Design review: a three-helix minibinder against a Streptomyces deazaflavin-dependent oxidoreductase

The target is a nitroreductase family deazaflavin-dependent oxidoreductase from Streptomyces; the sequence may be one domain of it. Structures and binding effects here were all computed, and none were measured.

Target sequence: MFGQDKIEQGTSEEEEGRMAKSYRVGPGTRAVNRVFLTMTRLGLGKGYRYILTVNGRKSGRPYSTPVDVMSAGGDRWLVAAYGVSNWVRNARVADEVGLSRGGRSRKLRVVELGPEESVPVLRQYLREVPVTRAYFDVTLDSTDEEFAAEAARHPVFRLVPFA

Starting binder, 92 residues: GEAERRRLARLLKREGDKFDDLTAQFIQVNRKLNREEASPGAGSAASRRRQRAYRRRLAELEPKIDAAAAEIFRLLAALYGDPRFLDLIDQL

In silico complex, binder last:
């Protein structure tokens, strides 16, 4: 039932990875990480929650982190709710990423969107994922221009299947 | 049976929603604290007061989050019949 692979943490890139998850070291942060990883591995909890695995840009070692995935019209995107973190920096240079939920895993490519392309995805994210609204200065009432201005702080990647 | 599984699933959803709400509160307060610490006025008496209040709130939320997490793992252990979920409580 539990996966044998624990999501790794605890090196220099792993310290940056702690920042990527907005996890400050502490009991509450560990509980949040533990619950989300466990529920996601079981295919429970929010359907948009996945585990992203990406090689570290310095170490080459795989690191895994909870991520949110938005879906529309057959396309899917990763949304970085709390900024340009380690997984974002690693994803920017990665040839491939792993995406898993409920015991199923896929290898994919990622393509980072520009600000204007990101706007509809970020609007969808705020609609569908209320718990992370605190990370954003924009609201559902904000203009497209206001969303685009904030997009650099919330990178969006399109998930592209391997042929 | 099926009635017990449905009851456990309802309890799990309820506790999951509670956990999500507590987490959202923690995130919001922690972000407010980080912004206050980074602001030009961070050293002022008013700012230090707000920072202390935020830290107190985070400290109040932590055990509630841990308790909700523990209940989730207990419910998972019951729902899946797998006591290894209880080991995750010890790791909190």
């Amino acid at each position: 039932m539990f996966g044998q692979d624990k999501i790794e943490q605890g090196t220099s890139e792993e310290e940056e990875g702690r920042m990527a998850k907005s996890y400050r070291v502490g009991p509450g942060t560990r509980a949040v990480n533990r619950v989300f990883l466990t529920m996601t591995r079981l295919g429970l909890g929010k359907g948009y929650r996945y585990i992203l695995t990406v090689n570290g840009r310095k170490s080459g070692r795989p690191y895994s982190t909870p991520v949110d995935v938005m879906s529309a019209g057959g396309d899917r995107w990763l949304v970085a709710a709390y900024g340009v973190s380690n997984w974002v920096r690693n994803a920017r240079v990665a040839d491939e990423v792993g995406l898993s939920r409920g015991g199923r895993s896929r290898k994919l490519r990622v393509v980072e969107l520009g600000p204007e392309e990101s706007v509809p995805v970020l609007r969808q994210y705020l609609r569908e994922v209320p718990v992370t609204r605190a990370y954003f200065d924009v609201t559902l009432d904000s203009t497209d221009e206001e969303f685009a201005a904030e997009a650099a702080r919330h990178p969006v990647f399109r998930l592209v299947p391997f042929a | 049976g099926e009635a017990e599984r449905r009851r456990l699933a309802r309890l799990l959803k309820r506790e999951g929603d509670k956990f999500d709400d507590l987490t959202a509160q923690f995130i919001q307060v922690n972000r407010k604290l980080n912004r206050e610490e980074a602001s030009p006025g961070a050293g002022s008496a008013a700012s230090r007061r707000r920072q202390r209040a935020y830290r107190r709130r985070l400290a109040e939320l932590e055990p509630k989050i841990d308790a909700a997490a523990a209940e989730i793992f207990r419910l998972l252990a019951a729902l899946y019949g797998d006591p290894r979920f209880l080991d995750l409580i010890d790791q909190l």

The site centers on a target helix running from Pro27 to Leu42, whose exposed face is largely nonpolar: Ala31, Val32, Val35, Phe36, Met39 and Leu42. Beside it lie Val131, Ala134 and Tyr135. Charge sits around the edges, with Lys21, Arg24, Lys46 and Arg49 positive and Asp137 negative. The binder's first helix covered much of this surface, and its second and third helices covered the rest. Each round below was compared with the reference, meaning the best design at that point.

Round 1. The swaps were D82E and L92Q. Asp82, in a binder loop, had no steady target contact; Leu92, at the C-terminal end, packed against target Ala31. Under D82E and L92Q, the interface with the target was predicted to become much weaker, so the reference stood. Neither new residue was placed with confidence. Polar Gln may suit the spot beside Ala31 less well than nonpolar Leu, though the pair was never separated.

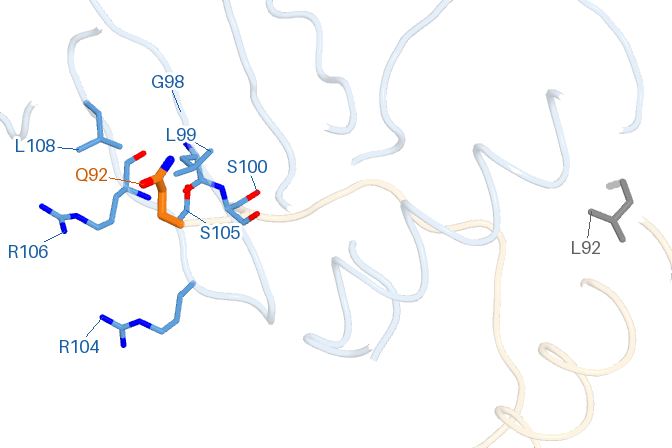
The L92Q swap, with the variant laid onto the earlier design's pose: old side chain gray, new one orange, and target residues Gly98, Leu99, Ser100, Arg104, Ser105, Arg106 and Leu108 blue. Dashes in these pictures mark polar contacts in a single prediction; the text follows the consensus of the predictions, so the two can differ.

Round 2. A24Y and R31K both fell on the first helix. Ala24 packed against target Val131. Arg31 packed on Ala134 and Tyr135, hydrogen-bonded to their backbone and formed a salt bridge with Asp137. With A24Y and R31K, the predicted affinity of the binder for the target fell, and the reference was kept. Tyr24 still met Val131, while Lys31 kept Ala134 and hydrogen-bonded to the backbone of Phe136. Lys preserved the positive charge but made fewer contacts than Arg, which may have contributed.

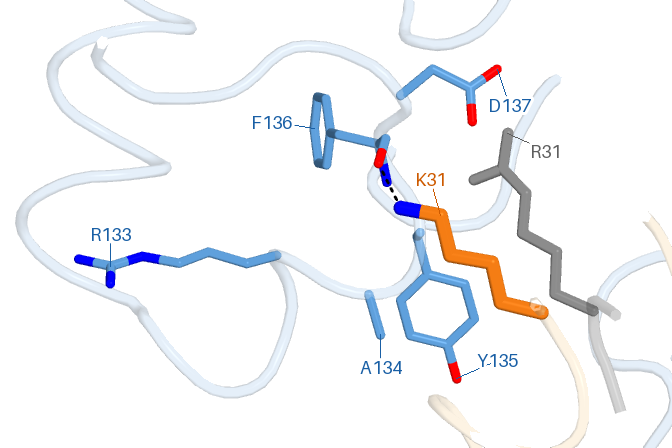
The R31K swap beside target residues Arg133, Ala134, Tyr135, Phe136 and Asp137.

Round 3. T23L changed a first-helix residue that packed on target Val32, and E62N changed a second-helix residue that only grazed Pro27 and Gly28. Binding was evaluated computationally for T23L and E62N, which were predicted to help it, and the pair became the new reference. Leu23 held Val32 and added Phe36; Asn62 grazed the same two residues as before, and Ala24 lost its packing on Val131. The larger, fully nonpolar Leu probably suited this greasy patch better than Thr.

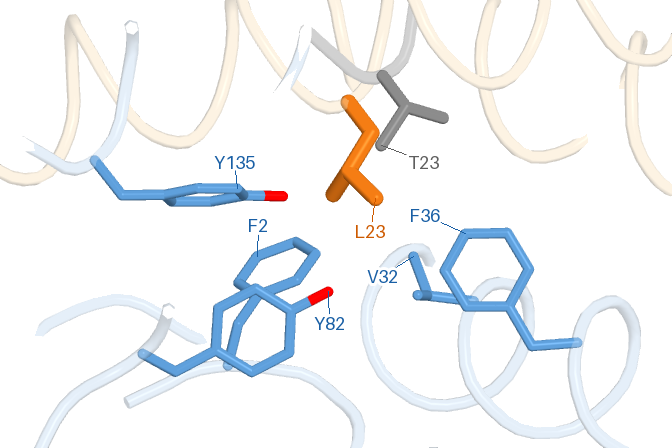
The T23L swap beside target residues Phe2, Val32, Phe36, Tyr82 and Tyr135.

Round 4. F19N and F26A each removed a first-helix aromatic. Phe19 packed on target Val32, Val35 and Phe36, whereas Phe26 made only passing contact with Arg24. Under F19N and F26A, the interface with the target was predicted to become much weaker, and the reference was retained. The model placed neither new side chain reliably. A small polar Asn is a poor match for three nonpolar neighbors, a likely part of the loss.

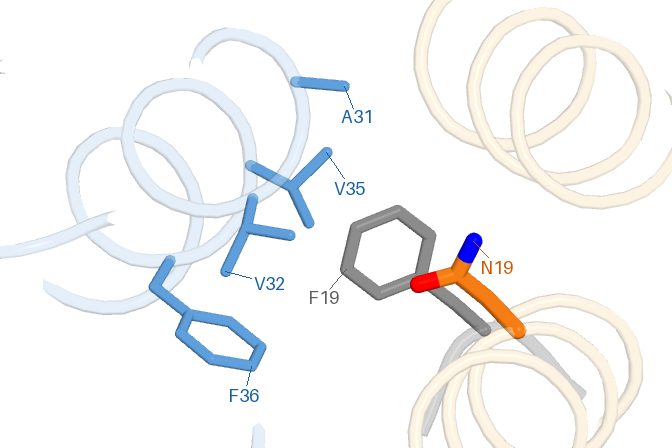
The F19N swap, with the variant laid onto the earlier design's pose, beside target residues Ala31, Val32, Val35 and Phe36.

Round 5. F19W kept an aromatic at the same position, against Val32, Val35 and Phe36. D66H changed a second-helix residue that lightly touched target Pro27, Gly28 and Ala31. With F19W and D66H, the predicted affinity of the binder for the target fell sharply, leaving the reference in place. Yet Trp19 met the same three residues and His66 now packed on Pro27, so the contacts do not explain the result.

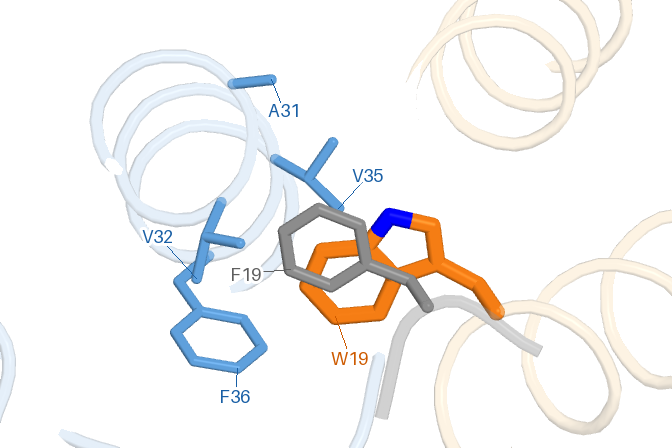
The F19W swap beside target residues Ala31, Val32, Val35 and Phe36.

Round 6. F19Y was joined by A24T. Phe19 had the partners already described, and Ala24 now only brushed target Val131 and Ala134. Binding was evaluated computationally for F19Y and A24T, which were predicted to hurt it badly; the reference did not change. Tyr19 gained a hydrogen bond to the backbone of Val32 but lost Phe36. Thr24 still brushed Val131, and Arg31 no longer packed on Phe136. Tyr's added polarity may have been unwelcome in so nonpolar a patch.

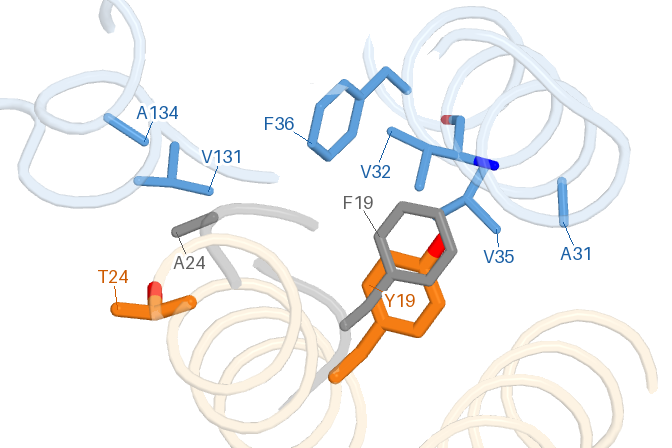
The F19Y and A24T swaps beside target residues Ala31, Val32, Val35, Phe36, Val131 and Ala134.

Round 7. Q28E altered a first-helix residue in slight contact with target Ala134, and Y80I a second-helix residue packed on Leu42 and Leu44. Under Q28E and Y80I, the interface with the target was predicted to become much weaker, so the reference carried on. Glu28 touched Ala134 as lightly as Gln had, but Ile80 kept only Leu42. Leu23 gained Val131 and Arg31 gained Ala134, while Leu12, Ile72 and Phe85 each lost a contact. Ile is smaller than Tyr and has no ring, which may be why Leu44 was lost.

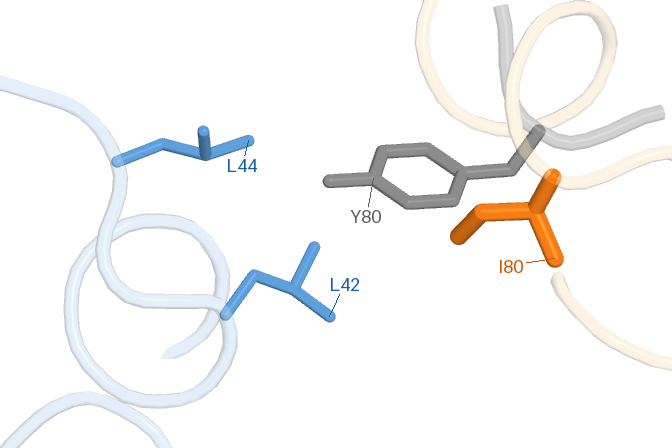
The Y80I swap beside target residues Leu42 and Leu44.

Round 8. L12W and I27V were both on the first helix, where Leu12 packed on target Met39 and Ile27 on Tyr135. With L12W and I27V, the predicted affinity of the binder for the target fell steeply, and the reference was kept. Both new residues held their old partners. The losses came elsewhere: Arg31 gave up its hydrogen bond to the backbone of Tyr135 and its packing on Phe136, and Leu76 gave up Met39. Trp's extra bulk may have disturbed the fit around Met39.

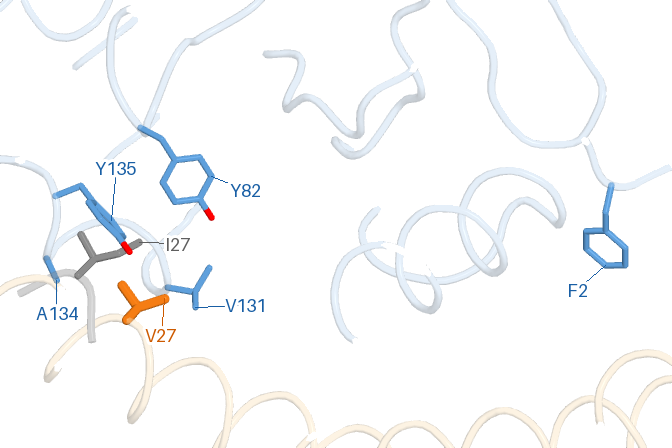
The I27V swap beside target residues Phe2, Tyr82, Val131, Ala134 and Tyr135.

Round 9. N62V sat on the second helix, where Asn62 only skimmed target Pro27 and Gly28. F85M sat on the third, where Phe85 packed on Thr38 and Leu42. Binding was evaluated computationally for N62V and F85M, which were predicted to hurt it severely, and the reference stood. No dependable position emerged for either new residue. Met is nonpolar too, so the loss of Phe's aromatic ring is a possible reason.

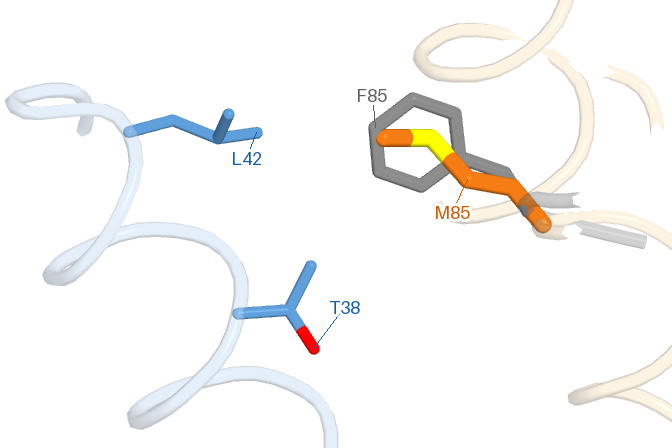
The F85M swap, with the variant laid onto the earlier design's pose, beside target residues Thr38 and Leu42.

Round 10. L12E replaced the Leu packed on target Met39, and D66I the Asp in light contact with Pro27, Gly28 and Ala31. Under L12E and D66I, the interface with the target was predicted to become weaker, and the reference was retained. The binder took up a different pose, in which Glu12 just touched Ala31 and Ile66 just touched Met39. A charged Glu is ill suited to packing on Met39, which may have favored the shift.

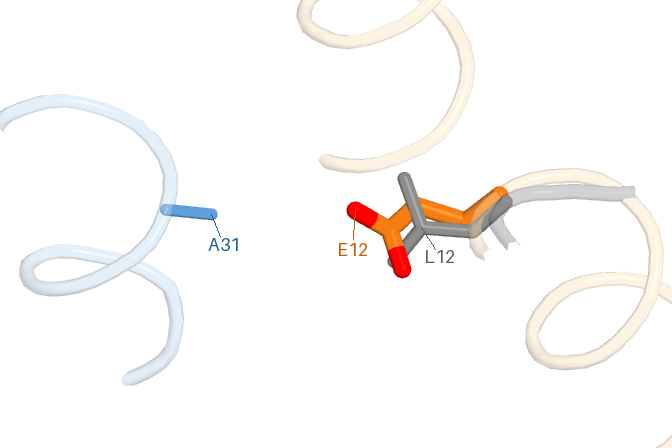
The L12E swap, with the old binder laid onto the new pose, beside target residue Ala31.

Round 11. A69I and I72W both enlarged second-helix residues. Ala69 lightly touched target Ala31 and Val35, and Ile72 packed on Val35. With A69I and I72W, the predicted affinity of the binder for the target dropped heavily, so the reference remained. The model could not place either side chain with confidence. The added bulk may have been too much for a closely packed stretch.

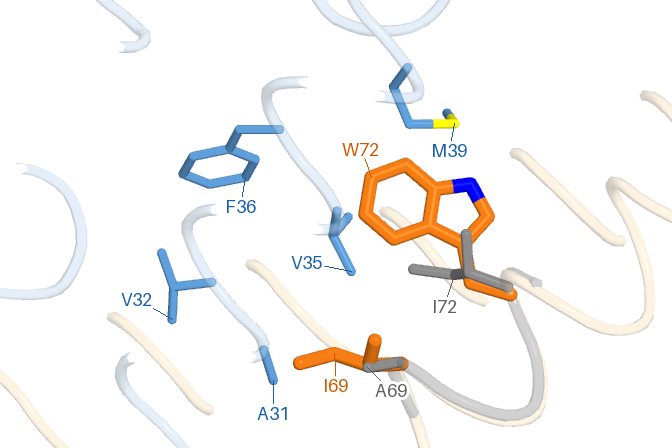
The I72W and A69I swaps, with the variant laid onto the earlier design's pose, beside target residues Ala31, Val32, Val35, Phe36 and Met39.

Round 12. L23V trimmed the Leu that packed on target Val32 and Phe36, and D66N removed the charge from the residue grazing Pro27, Gly28 and Ala31. Binding was evaluated computationally for L23V and D66N, which were predicted neither to help nor to hurt it; the reference was left unchanged. Val23 kept Val32 but not Phe36, and Asn66 grazed the same residues as Asp66. Val is smaller but equally nonpolar, which may be why so little changed.

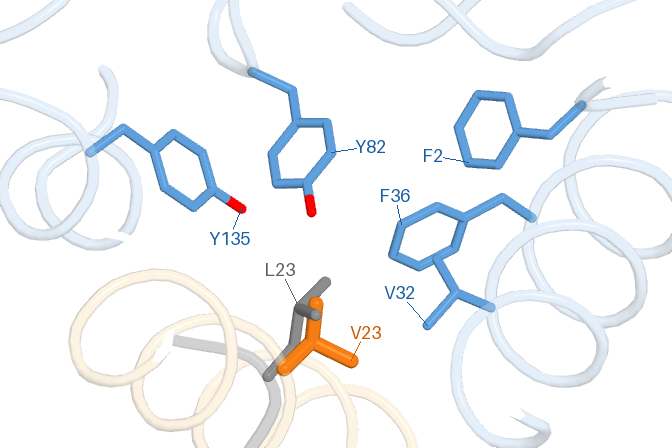
The L23V swap beside target residues Phe2, Val32, Phe36, Tyr82 and Tyr135.

Round 13. D20Y and I27G were both on the first helix. Asp20 only skimmed target Phe36, Lys46, Arg49 and Val131, while Ile27 packed on Tyr135. Under D20Y and I27G, the interface with the target was predicted to become stronger, and the pair was carried forward as the new reference. Tyr20 packed on Phe36, Lys46 and Val131 and hydrogen-bonded to Arg49. Gly27 barely met Ala134 and Tyr135, and Arg31 exchanged its Tyr135 and Phe136 contacts for Ala134. Tyr's larger aromatic side chain, with its polar hydroxyl, plausibly suited this mixed surface.

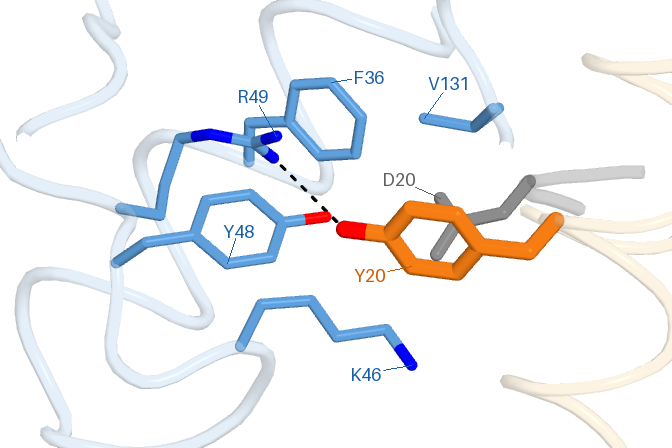
The D20Y swap beside target residues Phe36, Lys46, Tyr48, Arg49 and Val131.

Round 14. Y20D restored the original Asp while Gly27 stayed. N34E replaced a first-helix Asn that packed on target Lys21 and hydrogen-bonded to Arg24. With Y20D and N34E, the predicted affinity of the binder for the target stayed about where it was, and the reference was not replaced. Asp20 packed only on Val131, Glu34 had no steady contact, and Arg31 regained Tyr135. So many lost contacts would suggest a decline, so the contacts do not explain this result. It also leaves Tyr20's share in the previous round uncertain.

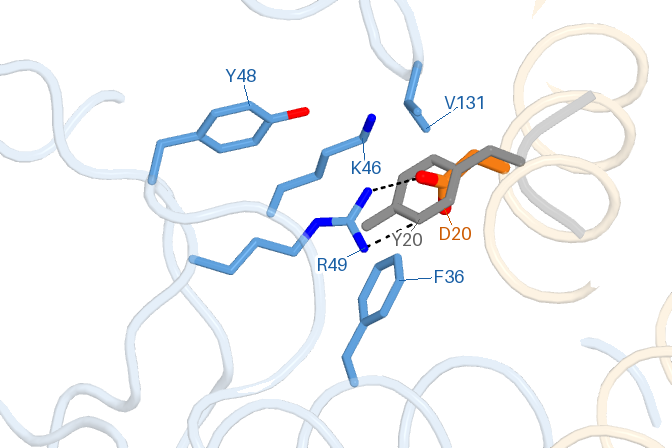
The Y20D swap beside target residues Phe36, Lys46, Tyr48, Arg49 and Val131.

Round 15. E37L removed a first-helix Glu that formed a salt bridge with target Arg24, and L76P a second-helix Leu packed on Met39 and Leu42. Binding was evaluated computationally for E37L and L76P, which were predicted to hurt it greatly, and the reference held. Neither replacement had a trustworthy placement. Leu cannot form a salt bridge and Pro tends to disrupt helices, so either swap could have contributed.

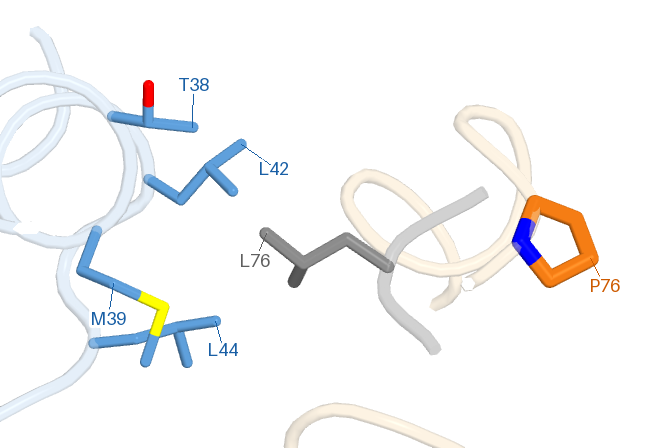
The L76P swap, with the variant laid onto the earlier design's pose, beside target residues Thr38, Met39, Leu42 and Leu44.

The best design overall was the one from round 13, carrying D20Y, T23L, I27G and E62N, and it was predicted to bind far better than the start.

Final binder: GEAERRRLARLLKREGDKFYDLLAQFGQVNRKLNREEASPGAGSAASRRRQRAYRRRLAELNPKIDAAAAEIFRLLAALYGDPRFLDLIDQL

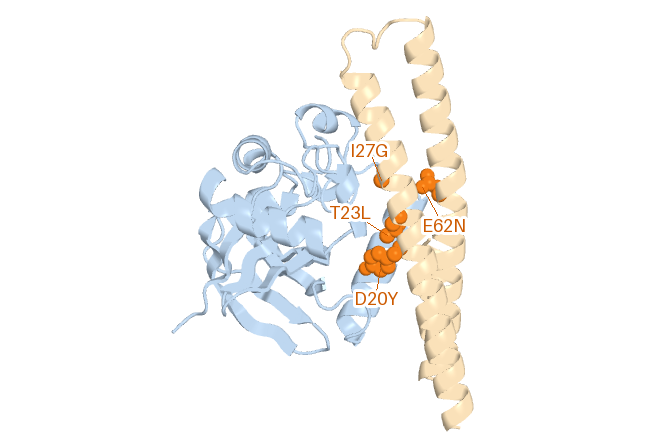
The whole final complex, with the target pale blue, the binder pale orange, and the side chains that differ from the start shown as orange spheres.

What this target wants, as far as the predictions show, is a nonpolar binder face along its Pro27 to Leu42 helix, with polar groups at the rim. They favor Phe at binder position 19, against Val32, Val35 and Phe36: Asn, Trp and Tyr all came with large predicted losses, though each had a companion swap. Position 23 favors a nonpolar side chain, with Leu and Val faring about alike. Leu12 and Leu76 near Met39, and Tyr80 and Phe85 near Leu42, are best kept; the replacements tried there all accompanied predicted losses. At the rim, Glu37 and Asn30 answer target Arg24, while Asn34 looks less essential. Arg31 is worth keeping, although its contacts shifted between rounds. Tyr20 is a reasonable choice near Lys46 and Arg49, but its benefit is unproven, and Gly27 appears tolerated. The predictions advise against polar or charged residues facing the nonpolar helix, extra bulk at positions 69 and 72, and proline within the second helix. Because swaps were made in pairs, testing them singly would show which ones matter.